The target is a bacterial protein containing a cold-shock domain (CSD).

Target sequence: MPPRAAGTVRWFDGSRGYGYIRSENGQEIFVHYTSIMGGGIQNLHEGDRVEFALEETVRGLQATQVVRLN

Starting nanobody: ELQLVESGGGLVQAGGSLTVSCAASGFTLSKYNAGWSRQAPGKERELVAMILTNGKTNYADTVEGRFTISRDNAKNTLYLQMNSLKPEDTAMYYCVALDPIDESLGGEEDDYWGQGTQVTVSG

Here is the predicted structure of the unmutated complex.
């Protein structure tokens, strides 16, 4: 079973509810607010450290079950 | 021509209620994740309410319990009912329609925004 990934938020657009995480291996991973743990509309900010599961979709890699580490 | 047109903004006393609406033309609103963002003076624009293509609704913590988003598919119109208004709710309120396909790829080419309607809450 693949482990969870870690990364740093590259940017997040709080007006649209999505952004990108740069994973520790250098991949850029899409994140939508619905995939951030905590319910409702959640925000991230540039530089936030996060842990997440990767999901491959027909549209590319996405982060799921995203947790802010601090 | 694809348009989102907001209406219903105005001046309201703290504790009061207001409904803003957003009429969509040129496209079917229910095919999009539709919602409201707001921008207070000196602040960044923030998403406050969304109704997704599957009908689920989401709210920012700052408005949950006070605001209700809804969509009337027959009228192709989005609504935001705002209750228990506070001075900090004062903002320009923008209707937004986000293509769920573009959102998963991070694209911005099919985002549609209205020009906004001002809501001012005086205490």
């Amino acid at each position: 079973m693949p482990p969870r990934a870690a990364g740093t938020v590259r940017w997040f657009d709080g007006s649209r509810g999505y952004g990108y995480i740069r994973s520790e291996n250098g991949q850029e991973i899409f994140v939508h607010y619905t995939s951030i743990m905590g319910g409702g509309i959640q925000n991230l900010h540039e530089g936030d450290r996060v842990e997440f599961a990767l999901e491959e979709t027909v549209r590319g890699l996405q982060a799921t079950q995203v947790v802010r580490l601090n | 021509e694809l348009q989102l047109v907001e209406s219903g903004g105005g001046l309201v006393q703290a504790g009061g209620s207001l409904t803003v609406s957003c009429a969509a033309s040129g496209f079917t609103l229910s095919k999009y994740n539709a919602g409201w963002s707001r921008q207070a003076p000196g602040k960044e624009r923030e998403l406050v309410a969304m109704i997704l293509t599957n009908g689920k609704t989401n709210y920012a913590d700052t408005v949950e319990g006070r605001f209700t988003i809804s969509r009337d598919n027959a009228k192709n119109t989005l609504y935001l009912q705002m209750n228990s208004l506070k001075p900090e709710d004062t903002a320009m309120y923008y209707c937004v329609a986000l293509d769920p396909i573009d959102e998963s790829l991070g694209g911005e080419e099919d985002d549609y925004w209205g020009q906004g309607t001002q809501v001012t809450v005086s205490g």

The site spans the target's aromatic strand residues Y18, F30 and H32, a patch around Y33 and I41, and loops bearing R16 and R59. Numbering is sequential along each chain and follows no antibody scheme. All structures and binding effects here are computed, not measured. Each mutant is built on and compared with the current lead, initially the starting nanobody.

The first mutant, S104L, alters a CDR3 serine that rests against target R59. The swap is predicted to boost binding and is carried forward. L104 lies against target Y18 and F30, whose rings probably suit a nonpolar side chain better than a small hydroxyl-bearing one.

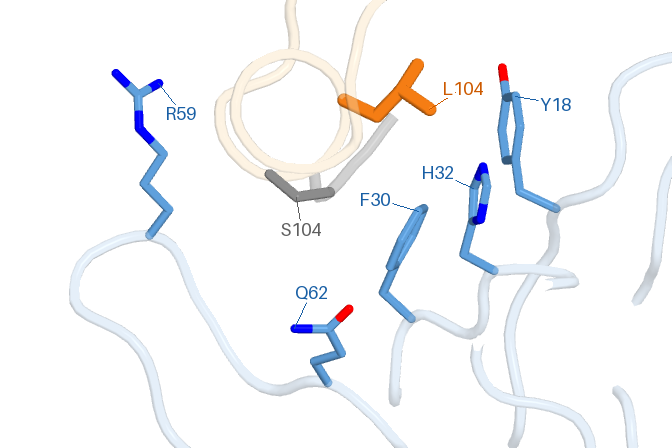
S104L near target Y18, F30, H32, R59 and Q62, with the old side chain gray, the new one orange and target residues blue. Dashes in these pictures mark polar contacts in a single prediction; the discussion ignores those that don't recur across predictions.

E109G removes a CDR3 glutamate that only grazes target Y18. The change is predicted to be neutral, and the lead stands. G109 has no steady target contact, while binder L105 gains one with target G60. The glutamate appears dispensable.

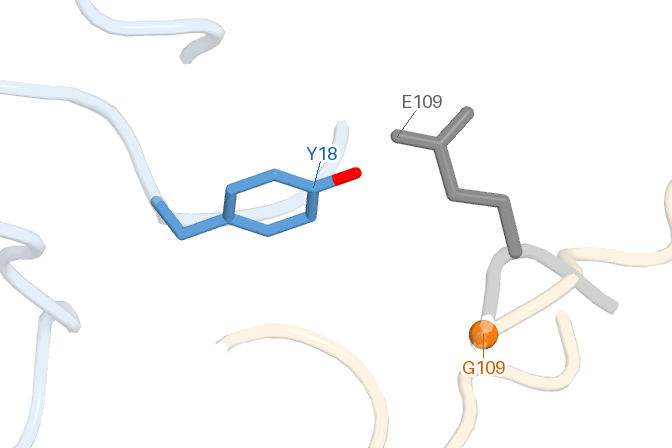
E109G beside target Y18.

D102E lengthens a CDR3 acid in marginal contact with target R59. This is predicted to be tolerated, without gain, and is not kept. E102 retains the charge and the same faint contact.

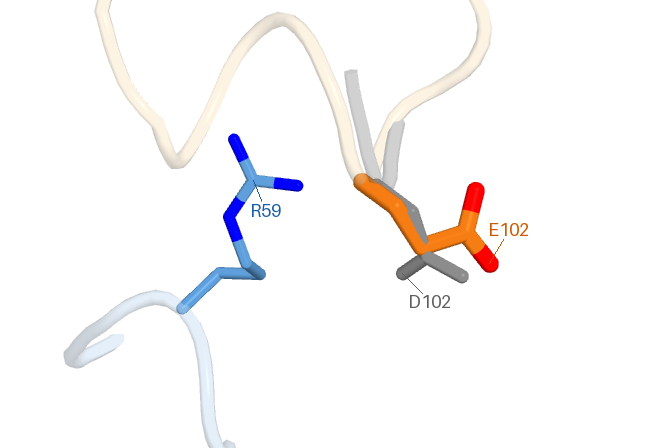
D102E beside target R59.

L52G+L98Y replaces two leucines: L52 in CDR2 brushes target Y33 and T34, and L98 in CDR3 leans on target R16. The mutant is expected to be a far weaker binder. Y98 contacts target R16 and Y18 and hydrogen-bonds to H32 and the R16 backbone, but G52 has no steady partner, and binder N58 loses its hydrogen bond to target Y33. A loosened CDR2 or an ill-fitting tyrosine could be responsible.

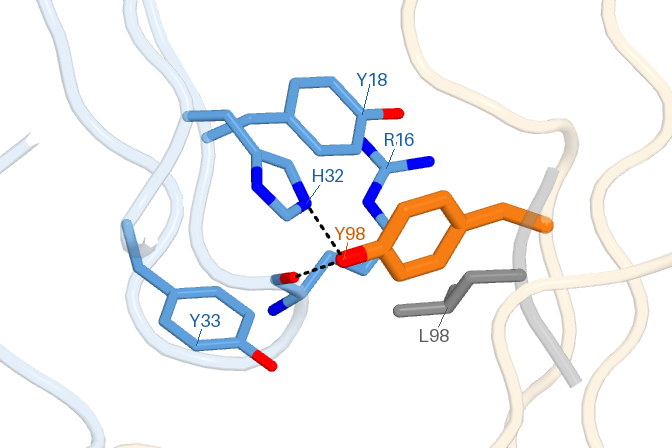
L98Y among target R16, Y18, H32 and Y33.

L105I+E109G changes a CDR3 leucine lying against target F30 and R59, along with the glutamate near target Y18. The pair is predicted to be beneficial, and both swaps enter the current lead. I105 keeps the leucine's partners and adds target G60 and Q62, while G109 makes no steady contact. Since E109G alone appears neutral, the gain probably comes from isoleucine, whose branching near the backbone may fit this surface better.

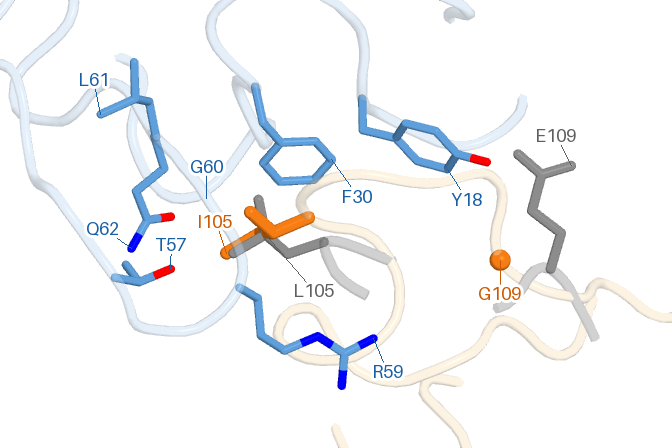
L105I+E109G with target residues including Y18, F30, R59, G60 and Q62.

N58G+E103D alters two loops. In the current lead, N58 of CDR2 hydrogen-bonds to target Y33 and sits against Y33 and I41, while E103 of CDR3 forms a salt bridge with target R59. Together the swaps are predicted to diminish binding sharply. G58 only skims target G40 and I41, and D103 hydrogen-bonds to target H32. Binder I101 and I105 both lose target F30, and I105 also loses G60, so the cost may arise in either loop.

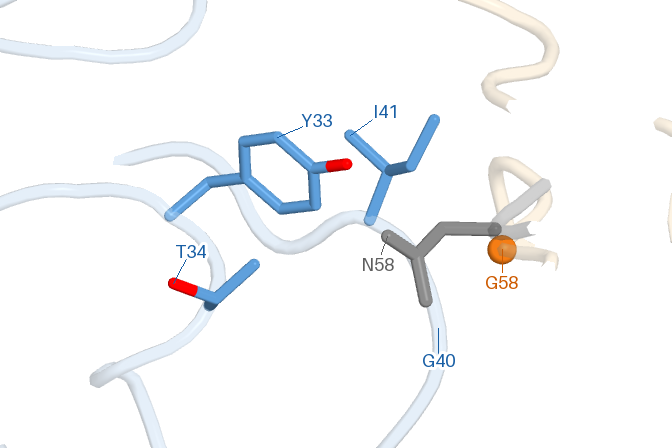
N58G near target Y33, T34, G40 and I41.

D111Y replaces the CDR3 aspartate that forms a salt bridge with target R16. It is predicted to be severely damaging. Y111 lies against that arginine and hydrogen-bonds to it, and the backbone of binder D102 gains a hydrogen bond to target R59. These contacts apparently cannot replace the charge pair.

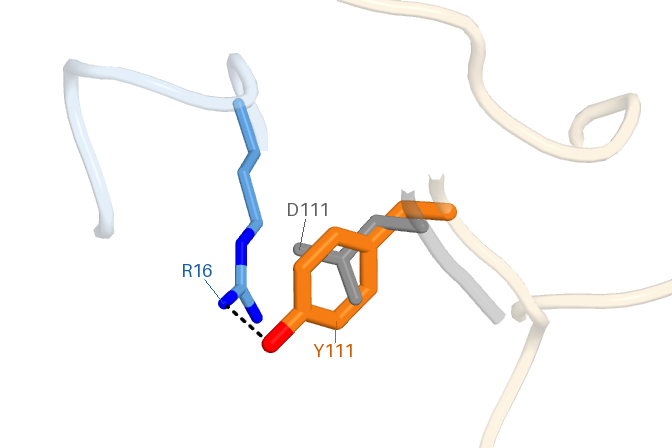
D111Y beside target R16.

D111N exchanges the same salt-bridging aspartate for its amide. A weaker binder is expected. N111 hydrogen-bonds to target R16, and the backbone bond from binder D102 to target R59 appears again. With size nearly unchanged, the loss points to the negative charge; tyrosine's bulk may explain its greater penalty.

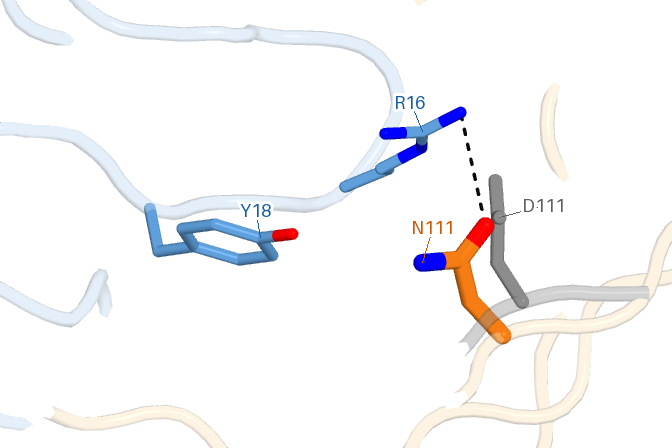
D111N near target R16 and Y18.

E103R reverses the charge of the glutamate paired with target R59. The effect is predicted to be neutral, leaving the lead unchanged. R103 hardly reaches that arginine, and the backbone of binder I105 gains a hydrogen bond to target Y20. Either this salt bridge is worth little or the new bond offsets its loss.

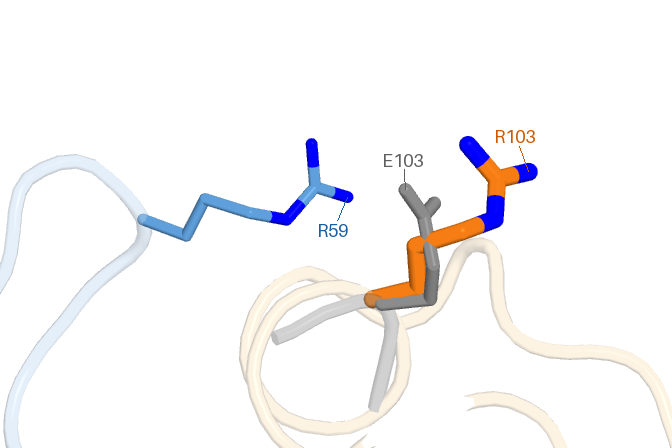
E103R beside target R59.

N58A trims the asparagine that contacts target Y33 and I41. This swap is predicted to be deleterious. A58 touches target Y33 and G40 but lacks both the hydrogen bond and the I41 contact, either of which could account for the decline.

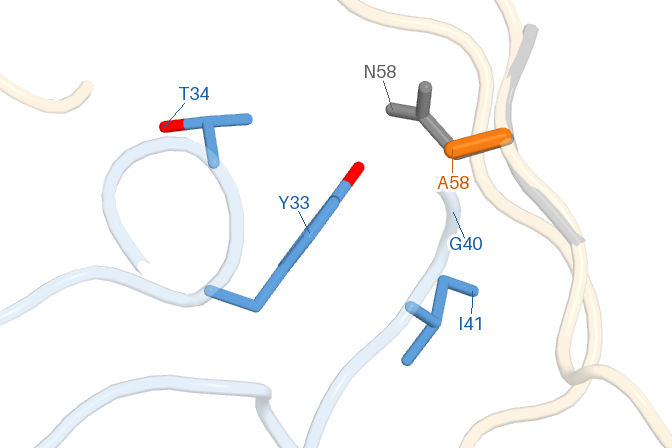
N58A near target Y33, T34, G40 and I41.

I101D puts an acid in place of a CDR3 isoleucine that lies on target F30 and H32. The mutant is expected to be a much weaker binder. D101 forms a salt bridge with target R59 while binder E103 loses its own, and binder I105 leaves target F30 and G60. Nonpolar cover of the rings seems to matter more than the new charge pair.

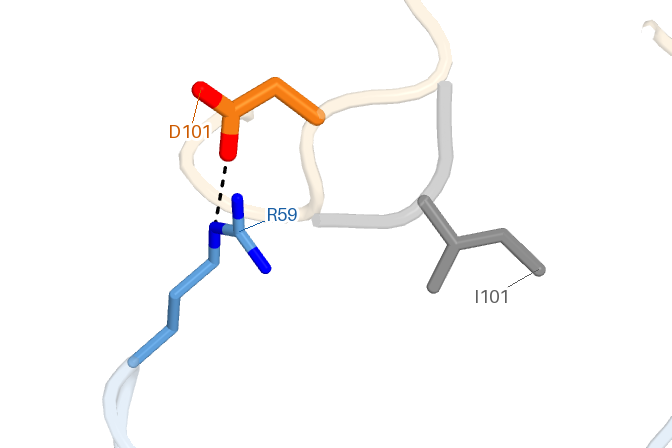
I101D beside target R59, with the old binder laid onto the new pose.

M50I+L98E changes a CDR2 methionine resting on target Y33 and the leucine against target R16. The combination is predicted to be strongly deleterious. I50 contacts target Y33 and I41, but E98 only grazes target R16, Y18 and H32. Binder N58 loses target I41, and framework W113 loses target R16. Glutamate may be costly here because it sheds nonpolar contact without forming a salt bridge, although neither swap is tested alone.

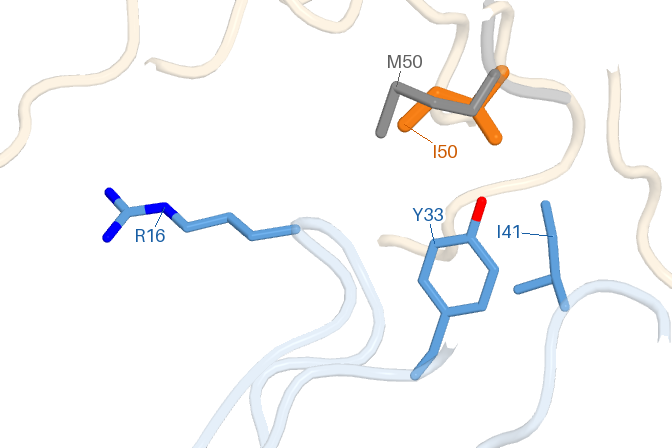
M50I with target R16, Y33 and I41.

I101E+I105Q makes two isoleucines polar: I101 touches target F30 and H32, and I105 touches target F30, R59, G60 and Q62. This is predicted to diminish binding greatly. Both new side chains settle against target R59, E101 with a salt bridge. Binder E103 shifts from target R59 to H32, and binder L104 loses target Y18. As with I101D, uncovering the aromatic surface is the likely cause, though each swap's share is unknown.

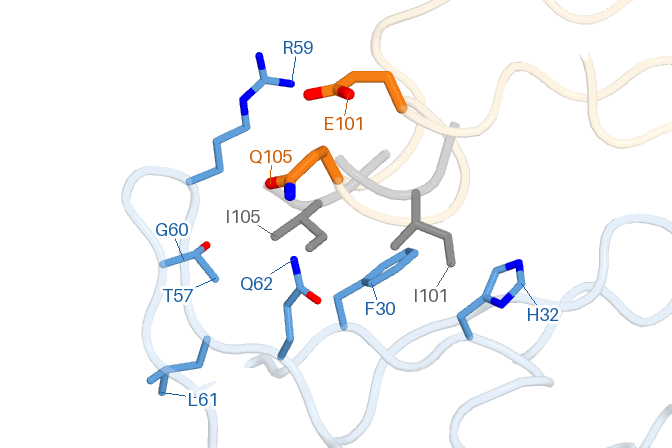
I101E+I105Q with target residues including F30, H32, R59, G60 and Q62.

N58Y introduces a large ring where asparagine meets target Y33 and I41. The swap is predicted to be highly damaging. The mutant cannot be placed reliably on the target, so its contacts are unknown; the ring may simply lack room.

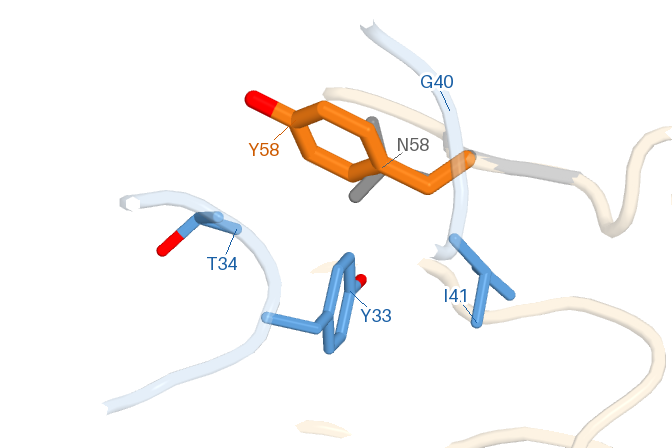
N58Y laid onto the earlier design's pose, near target Y33, T34, G40 and I41.

E103T+I105L replaces the glutamate paired with target R59 and the isoleucine against target F30, R59, G60 and Q62. The result is expected to be a weaker binder. T103 has no steady contact, whereas L105 keeps all of isoleucine's partners. The outcomes of E103R and L105I+E109G suggest a subtly poorer fit for leucine, but threonine may also contribute.

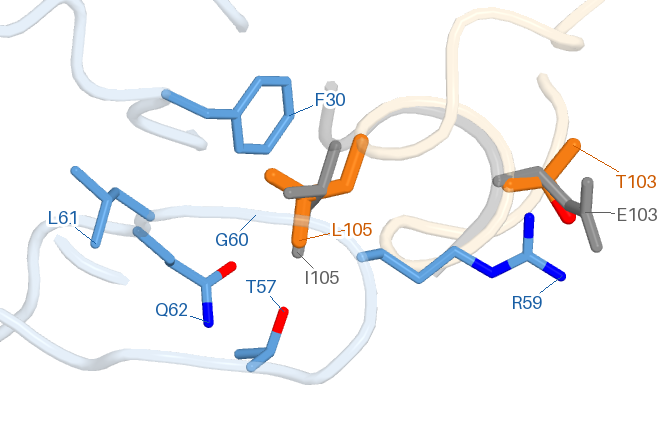
E103T+I105L with target residues including F30, R59, G60 and Q62.

L52V shortens the CDR2 leucine that brushes target Y33 and T34. It is predicted to diminish binding. V52 keeps only a faint contact with target Y33. Such marginal contacts do not readily explain the loss, and leucine may instead help to shape CDR2.

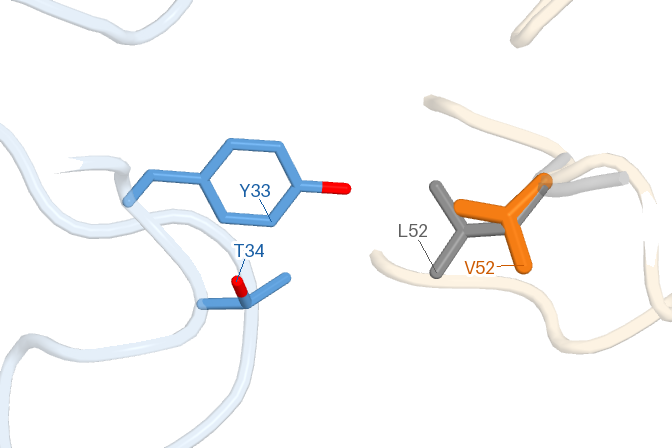
L52V near target Y33 and T34.

E103Y places an aromatic residue at the position that bridges to target R59. The swap is predicted to be tolerated, but brings no gain and is not kept. Y103 lies against the arginine, further suggesting that this position does not need a negative charge.

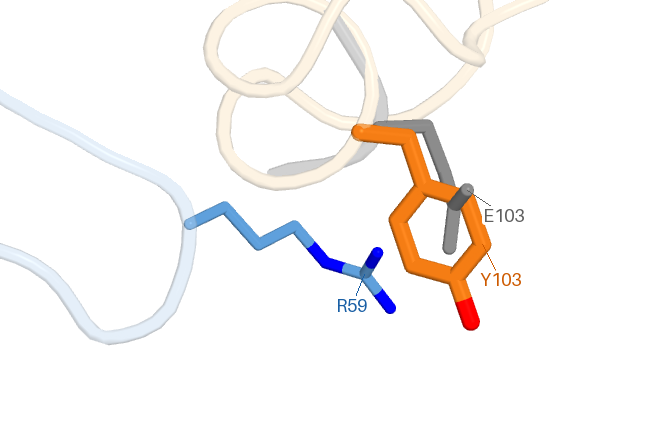
E103Y beside target R59.

N58Q adds a methylene to the side chain that hydrogen-bonds to target Y33 and touches I41. The extension is predicted to be damaging. Q58 preserves the hydrogen bond and contact with target Y33 but trades I41 for G40, as alanine does. The bond alone thus seems insufficient, and asparagine's length probably matters too.

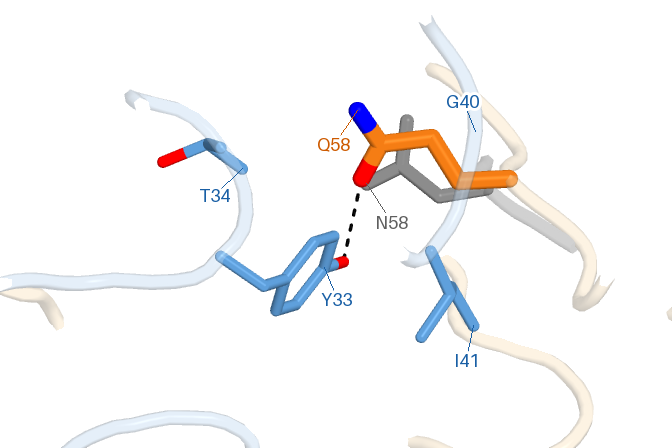
N58Q near target Y33, T34, G40 and I41.

D99P alters a CDR3 aspartate with no steady target contact. It is predicted to be advantageous and joins the current lead. P99 also stays clear of the target, but the salt bridge to target R59 passes from binder E103 to D102. Direct contacts do not explain the gain; proline may restrain the loop in a favorable shape.

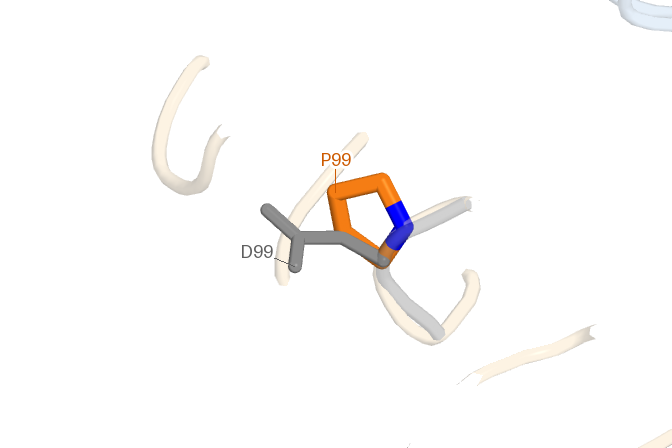
D99P, with no target residue close enough to be drawn.

The best design overall carries D99P+S104L+L105I+E109G. It is expected to be a far stronger binder than the starting nanobody, and its interface is modelled with confidence.

Final sequence: ELQLVESGGGLVQAGGSLTVSCAASGFTLSKYNAGWSRQAPGKERELVAMILTNGKTNYADTVEGRFTISRDNAKNTLYLQMNSLKPEDTAMYYCVALPPIDELIGGEGDDYWGQGTQVTVSG

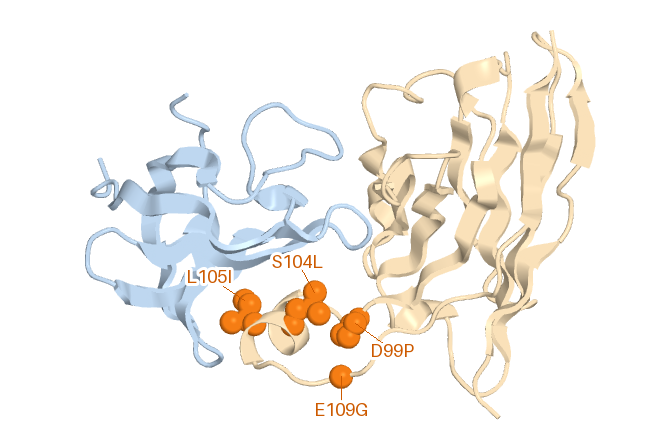
The final complex, with the target pale blue, the binder pale orange and side chains that differ from the start as orange spheres.

Against this target, the predictions favor branched nonpolar side chains over the aromatic strands: binder I101 on target F30 and H32, L104 on target Y18 and F30, and I105 between target F30 and the R59 loop. They also favor aspartate at binder position 111 to pair with target R16, and asparagine at 58 to reach both target Y33 and I41. Proline at binder position 99 and leucine at 52 seem to help indirectly, while 102, 103 and 109 accept the single swaps tried.

The rest of the modelled interface is not probed one residue at a time. Binder M50 rests on target Y33 and L98 on target R16. Framework S37, R45, L47 and W113 engage the target's G14–R16 loop, and binder Y59 forms a backbone hydrogen bond with target I41. The predictions favor keeping this arrangement and avoiding acids at binder position 101, loss of charge at 111, shorter or longer side chains at 58, and any trade of nonpolar cover on target F30 for a salt bridge to target R59.